Edits to a nanobody against zebrafish airim

The target is AFG2-interacting ribosome maturation factor (airim) from Danio rerio: MPGSALLSLQQELRRGFEALKAAKDTFDGGHAECQELVSSLGNLAPQLKALKQVQISETPLSGFPCLQQRLHYKLSLAVDALLAKLAEKMAALQKVWDAFAQQVFTVVQLYEKNTDALDISVCVSRSAVCPSVSDMLEWLQDADRYYRLQLMQSRLLLQTLTPTDLTSMETAPNRWRSVRSARQEERIADALCQVSIFLETE

The starting binder is a nanobody (VHH): QVQLQESGGGLVQAGGSLRLSCAASGRTFSIYYMGWYRQAPGKEREFVATISWSGSTYYADSVKGRFTISRDNAKNTVYLQMNSLKPEDTAVYYCAAGSTPEEYMEFYSSGSYDYWGQGTQVTVSS

Predicted complex (target, then binder):
Amino acid sequence: MPGSALLSLQQELRRGFEALKAAKDTFDGGHAECQELVSSLGNLAPQLKALKQVQISETPLSGFPCLQQRLHYKLSLAVDALLAKLAEKMAALQKVWDAFAQQVFTVVQLYEKNTDALDISVCVSRSAVCPSVSDMLEWLQDADRYYRLQLMQSRLLLQTLTPTDLTSMETAPNRWRSVRSARQEERIADALCQVSIFLETE
Amino acid sequence: QVQLQESGGGLVQAGGSLRLSCAASGRTFSIYYMGWYRQAPGKEREFVATISWSGSTYYADSVKGRFTISRDNAKNTVYLQMNSLKPEDTAVYYCAAGSTPEEYMEFYSSGSYDYWGQGTQVTVSS
Repeated sequence: MPGSALLSLQQELRRGFEALKAAKDTFDGGHAECQELVSSLGNLAPQLKALKQVQISETPLSGFPCLQQRLHYKLSLAVDALLAKLAEKMAALQKVWDAFAQQVFTVVQLYEKNTDALDISVCVSRSAVCPSVSDMLEWLQDADRYYRLQLMQSRLLLQTLTPTDLTSMETAPNRWRSVRSARQEERIADALCQVSIFLETE
Repeated sequence: QVQLQESGGGLVQAGGSLRLSCAASGRTFSIYYMGWYRQAPGKEREFVATISWSGSTYYADSVKGRFTISRDNAKNTVYLQMNSLKPEDTAVYYCAAGSTPEEYMEFYSSGSYDYWGQGTQVTVSS
């Protein structure tokens, strides 16, 4: 009975860390793709600024009175297209996070259902090839919190982006970069390294 | 596939106002800009106004200052507020919607719009 509860929990822990490994790979790739789109937004902002400052009457183009308005509208459409692509990628990352969060919830629920059957000395036991149940639960929960915060901060940043706020667009590439924490991502990578033998064994 | 339905046309005295509405339904996620065209009897269809998804606008010279285009993204609806109407504004007004990737560079051209409504009649009496 105690051994059966532990075996079930270990199986769910394996599923949780496999989901974390897949989610991390998807977030890394998706964040890099979003960074390039955000950088393109940052490049459009100076063009919109320059267009607002141009005095068409003082150029060879003074014979085309609608040109400035047409160029402004075309640049606004380019901003809209980039924002639409960013929204699509954020929806994909949300879906990945929801799936990972569900796995973490399942593991925590299984642990909580079996607290009476699990002895604390068993839960804190570790070996050269298997981290403790307590450590693995903590690492999954820490990763879930990190991705939740990162996704929330990214969504808040994107909500500020509009063609009418050029300062927000110009600063967006740096702000997007700063959403990630190298320290937290190193801790997640270390956790995945420490569970690697556990994932390969049964 | 997108369907567009106009409403709000009618008969009005010169100097008066009308507000046209265009509701979009179907696969609206592919729509990046919406606009209005009009066609008077015996004339070619002409551009009136367009609005991007984020709310940027562009107007034909003949209506600038008198007409206002706006949108409610939650309702997938675009509006044309027409003030200071003149008899030369008499026409069938068509709602149009366009996709961004291939046609956005010619937003004032009717060829840049993939979807069209049936039209609503606006008549301005002198």

The site is a helical stretch of the target from Gln69 to Ala84, together with loop residues Cys66 and Pro163. Numbering runs sequentially along each chain, without an antibody scheme. All structures and outcomes here are computed, not measured. Each variant is compared with the parent sequence, meaning the best design so far.

The first variant is p.Tyr104Leu, in the binder's CDR3 loop. The starting nanobody cannot be placed reliably on the target, so Tyr104 has no assignable contacts. The predicted consequence is roughly preserved binding. Placement stays uncertain with leucine, and the edit is not kept.

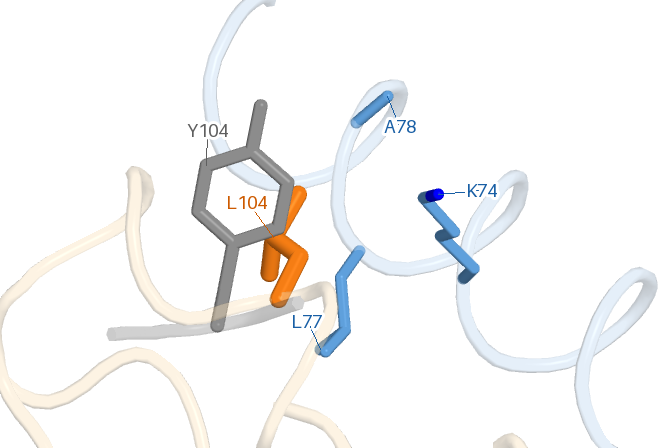
Binder edit p.Tyr104Leu, with the old side chain gray, the new one orange, and target Lys74, Leu77 and Ala78 blue. Only one of the repeated predictions is pictured each time, with dashes for its possible hydrogen bonds; some don't hold up in repeat predictions, and the text doesn't count them.

In CDR1, p.Tyr33Leu replaces another tyrosine with undefined partners. If it is made, binding is likely to be comparable. Leu33 rests against target Tyr73, but that brings no clear advantage, and the parent sequence stands.

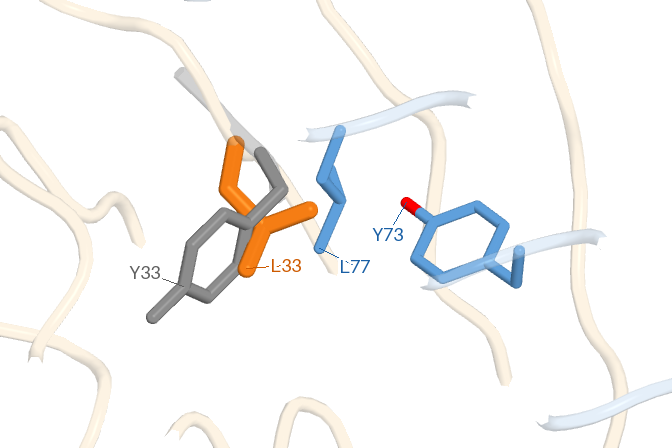
Binder edit p.Tyr33Leu beside target Tyr73 and Leu77.

In CDR3, p.Met105Tyr substitutes an aromatic ring for a flexible methionine, whose contacts are likewise unknown. This leaves predicted binding essentially unchanged. Tyr105 only grazes target Lys74, which probably adds little, and it is not retained.

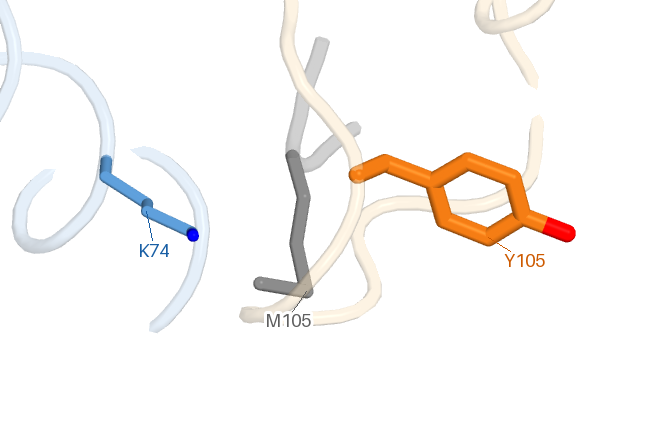
Binder edit p.Met105Tyr with target Lys74.

The edit p.Met105Phe replaces the same methionine with a ring lacking the hydroxyl. The expected consequence is strengthened binding. Phe105 lies against target Tyr73 and Leu77 and makes a backbone hydrogen bond with target Lys74. This aromatic and aliphatic patch may suit a fully nonpolar ring better than tyrosine, whose hydroxyl needs water or a polar partner. The variant becomes the parent sequence.

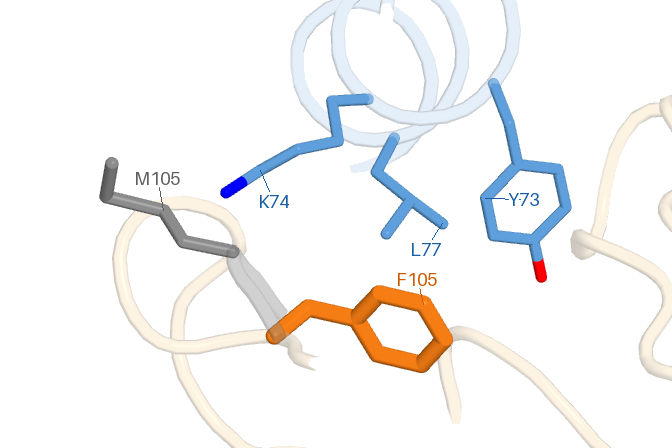
Binder edit p.Met105Phe with target Tyr73, Lys74 and Leu77.

Also in CDR3, p.Glu102Leu removes a glutamate that touches target Leu77 and Ala78. With this edit, binding is likely to be far poorer. The nanobody no longer has a dependable placement, so contacts cannot explain the loss. Nonpolar neighbours evidently do not guarantee that a nonpolar replacement helps. Glu102 stays.

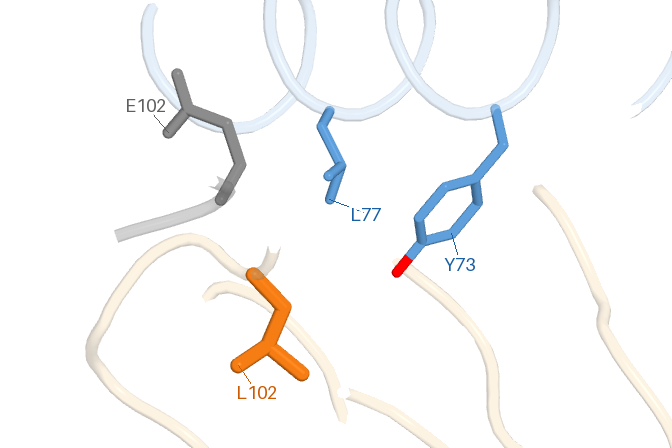
Binder edit p.Glu102Leu near target Tyr73 and Leu77, with the old binder overlaid on the new pose.

In CDR2, p.Ser56Trp enlarges a serine that touches target Tyr73 and hydrogen-bonds to target Ser76. The edit leaves modelled binding about the same. The nanobody shifts, and Trp56 reaches target Leu48, His72, Ser76, Val79 and Pro163, with a hydrogen bond to Asp80. Binder Tyr32 trades target Ala84 for Leu77 and Asp80, while binder Tyr33 leaves target Leu77 and binder Thr50 loses its hydrogen bond to target Tyr73. Gains and losses plausibly cancel, and the edit is set aside.

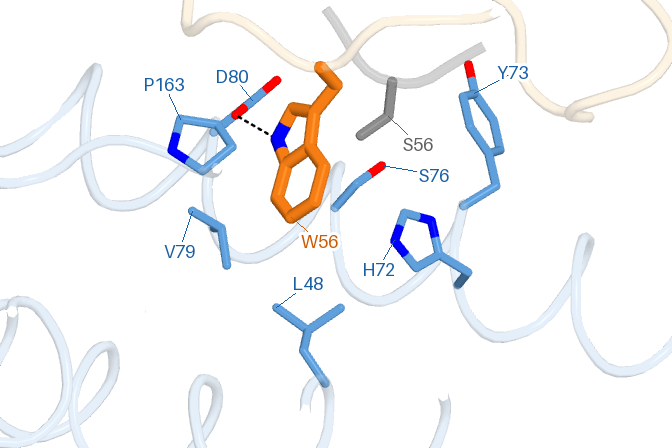
Binder edit p.Ser56Trp among target Leu48, His72, Tyr73, Ser76, Val79, Asp80 and Pro163.

The edit p.Ser56Leu exchanges that serine, and its hydroxyl facing target Ser76, for an aliphatic side chain. The computed consequence is greatly weakened binding. No trustworthy arrangement of the complex emerges. Bulk alone is an unlikely cause, since tryptophan is tolerated. The parent sequence is unchanged.

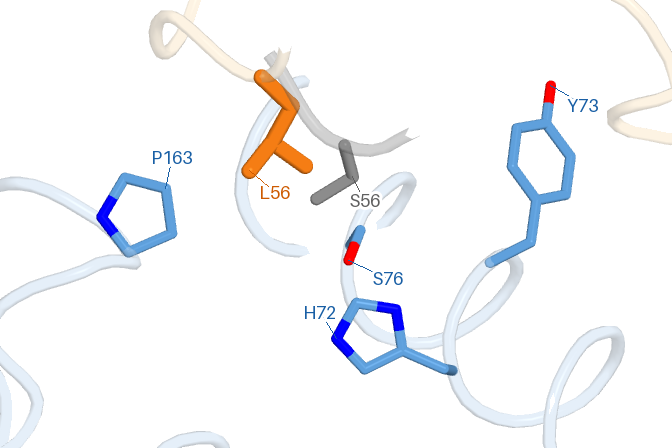
Binder edit p.Ser56Leu with target His72, Tyr73, Ser76 and Pro163.

With p.Ser56Val, a shorter branched residue takes the serine's place beside target Tyr73 and Ser76. If this edit is made, binding is expected to be better. Val56 nestles against target His72, Tyr73 and Ser76. Binder Ser52 now hydrogen-bonds to target Ser76, giving up its bonds to Tyr73 and Asp80. Valine may supply compact packing while Ser52 takes over the polar role. The edit is carried forward.

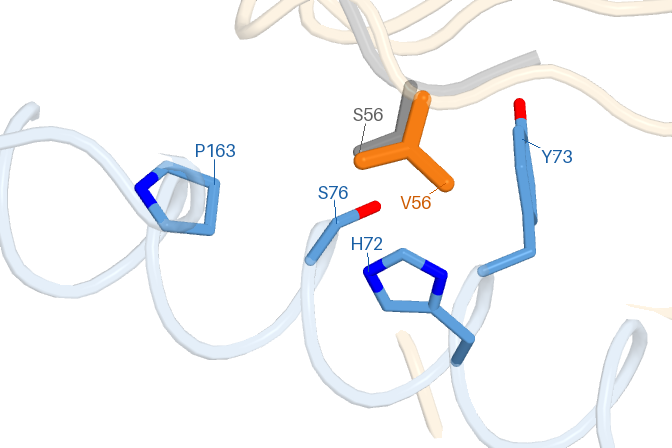
Binder edit p.Ser56Val with target His72, Tyr73, Ser76 and Pro163.

In CDR3, p.Phe107Trp expands a ring that sits against target Arg70 and Tyr73. It sharply weakens predicted binding. Trp107 keeps both partners, but other contacts rearrange: binder Ser52 switches its hydrogen bond from target Ser76 to Tyr73, binder Tyr32 moves from target Ala84 to Asp80 and Ala81, and binder Glu102 leaves target Leu77. The larger ring may disturb the surrounding fit, though these changes hardly account for so large a drop. Phe107 remains.

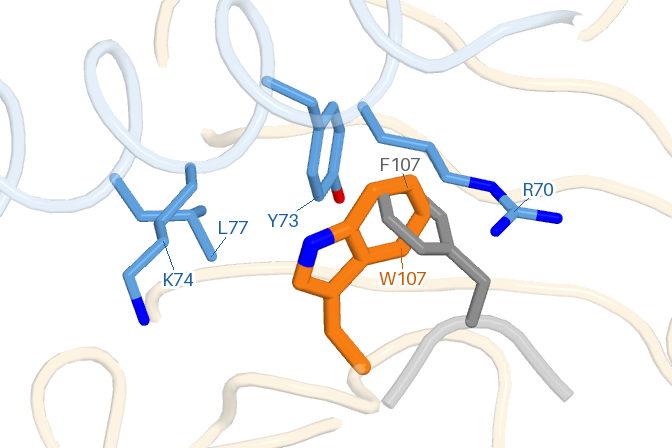
Binder edit p.Phe107Trp with target Arg70, Tyr73, Lys74 and Leu77.

In CDR1, p.Ile31Glu puts a negative charge where isoleucine has no lasting contact with the target. The modelled consequence is weakened binding. Glu31 finds no steady partner either, and the nanobody shifts. Among other changes, binder Ser30 replaces Tyr32 against target Ala84, binder Tyr33 moves from target Leu77 to Tyr73, and binder Thr50 loses its hydrogen bond. Repulsion from target Asp80 is one possible cause. The edit is dropped.

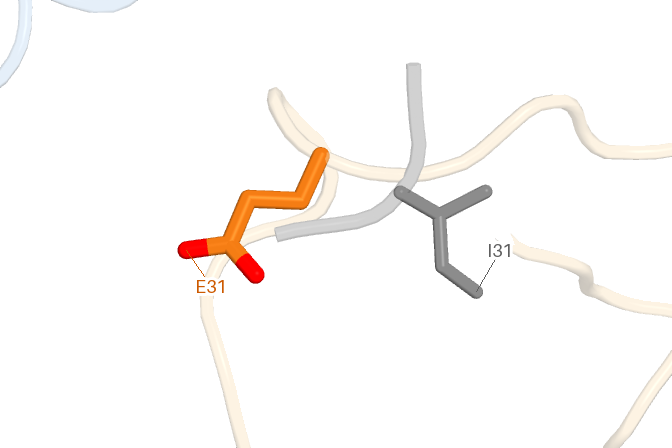
Binder edit p.Ile31Glu, with no target residue near enough to draw.

The edit p.Ile31Arg gives the same unengaged position a long, positively charged side chain. If it is made, binding is predicted to improve. Arg31 lies along target Asp80, Leu83 and Ala84, although binder Tyr32 and Glu102 lose touch with target Ala84 and Leu77, respectively. Arginine's reach and a charge complementary to Asp80 probably help, though the modelled contact is packing and no salt bridge is evident. The edit joins the parent sequence.

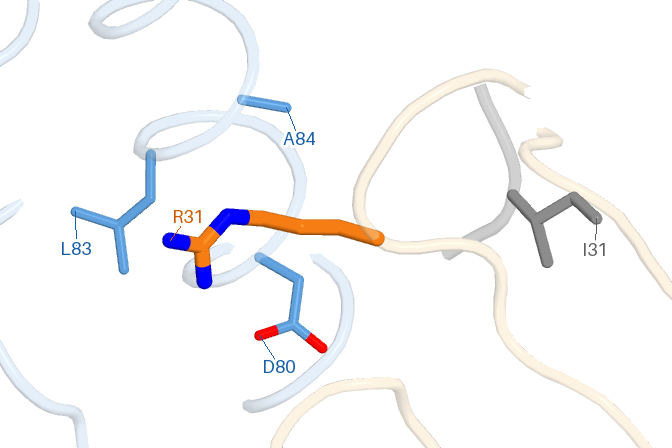
Binder edit p.Ile31Arg with target Asp80, Leu83 and Ala84, the old binder overlaid on the new pose.

Back in CDR3, p.Phe105Trp enlarges the ring that contacts target Tyr73 and Leu77. This weakens computed binding. Trp105 instead meets target Leu67, Arg70, Leu71 and Lys74, without the backbone hydrogen bond. Binder Phe29 and Pro101 gain contacts, but binder Tyr58 loses its hydrogen bond to target Arg70, and binder Glu102 leaves target Ala78. The indole seems too large for phenylalanine's niche, and Phe105 is kept.

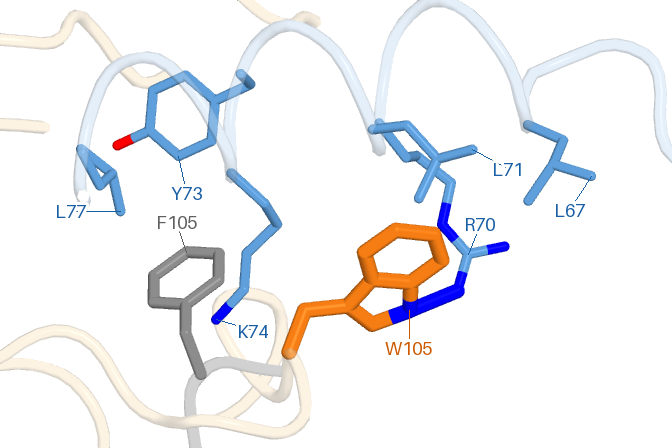
Binder edit p.Phe105Trp among target Leu67, Arg70, Leu71, Tyr73, Lys74 and Leu77.

In CDR1, p.Tyr33Ile removes a ring that now leans on target Leu77. The predicted consequence is much weaker binding, and the nanobody's position becomes uncertain. The ring may help seat the binder. Leucine was perhaps tolerated here only because the starting design had no settled interface to lose. Tyr33 stays.

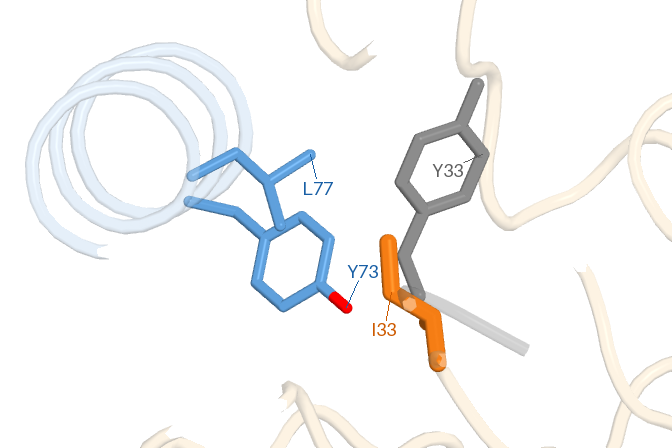
Binder edit p.Tyr33Ile beside target Tyr73 and Leu77.

In CDR2, p.Val56Tyr replaces the valine touching target His72, Tyr73 and Ser76. With this edit, binding is expected to be comparable. Tyr56 keeps target His72 and Ser76 and trades Tyr73 for Pro163, hydrogen-bonding to its backbone. Binder Glu102 regains target Leu77, but binder Tyr58 and Phe105 lose their hydrogen bonds. The exchange appears even, so Val56 remains.

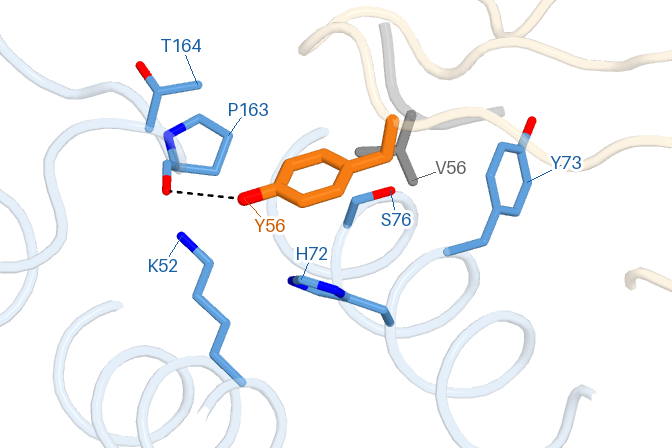
Binder edit p.Val56Tyr among target Lys52, His72, Tyr73, Ser76, Pro163 and Thr164.

The best design overall is p.Ile31Arg/p.Ser56Val/p.Met105Phe. Its predicted binding is far better than that of the starting nanobody, and its interface is modelled with moderate confidence.

Its sequence is: QVQLQESGGGLVQAGGSLRLSCAASGRTFSRYYMGWYRQAPGKEREFVATISWSGVTYYADSVKGRFTISRDNAKNTVYLQMNSLKPEDTAVYYCAAGSTPEEYFEFYSSGSYDYWGQGTQVTVSS

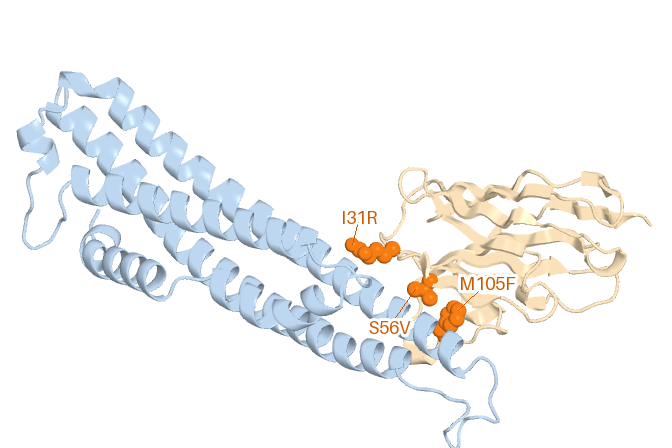
The whole final complex, with the target pale blue, the binder pale orange, and the side chains from p.Ile31Arg/p.Ser56Val/p.Met105Phe as orange spheres.

The predictions favor a binder that covers the target helix around Arg70, Tyr73, Lys74 and Leu77 with aromatic rings, namely phenylalanine at binder positions 105 and 107 and tyrosine at 33. They also favor arginine at 31, reaching target Asp80, Leu83 and Ala84, and compact valine at 56, where tyrosine does about as well. Unedited CDR2 residues provide hydrogen bonds in the model: Thr50 to target Tyr73, Ser52 to target Ser76, Trp53 and Ser54 to target Asp80, and Tyr58 to target Arg70.

In the binder, the predictions disfavor tryptophan at 105 or 107, leucine at 56 or 102, isoleucine at 33 and glutamate at 31. Extra bulk or hydrophobicity is no dependable gain on this surface, where a side chain that reaches new partners often costs contacts elsewhere.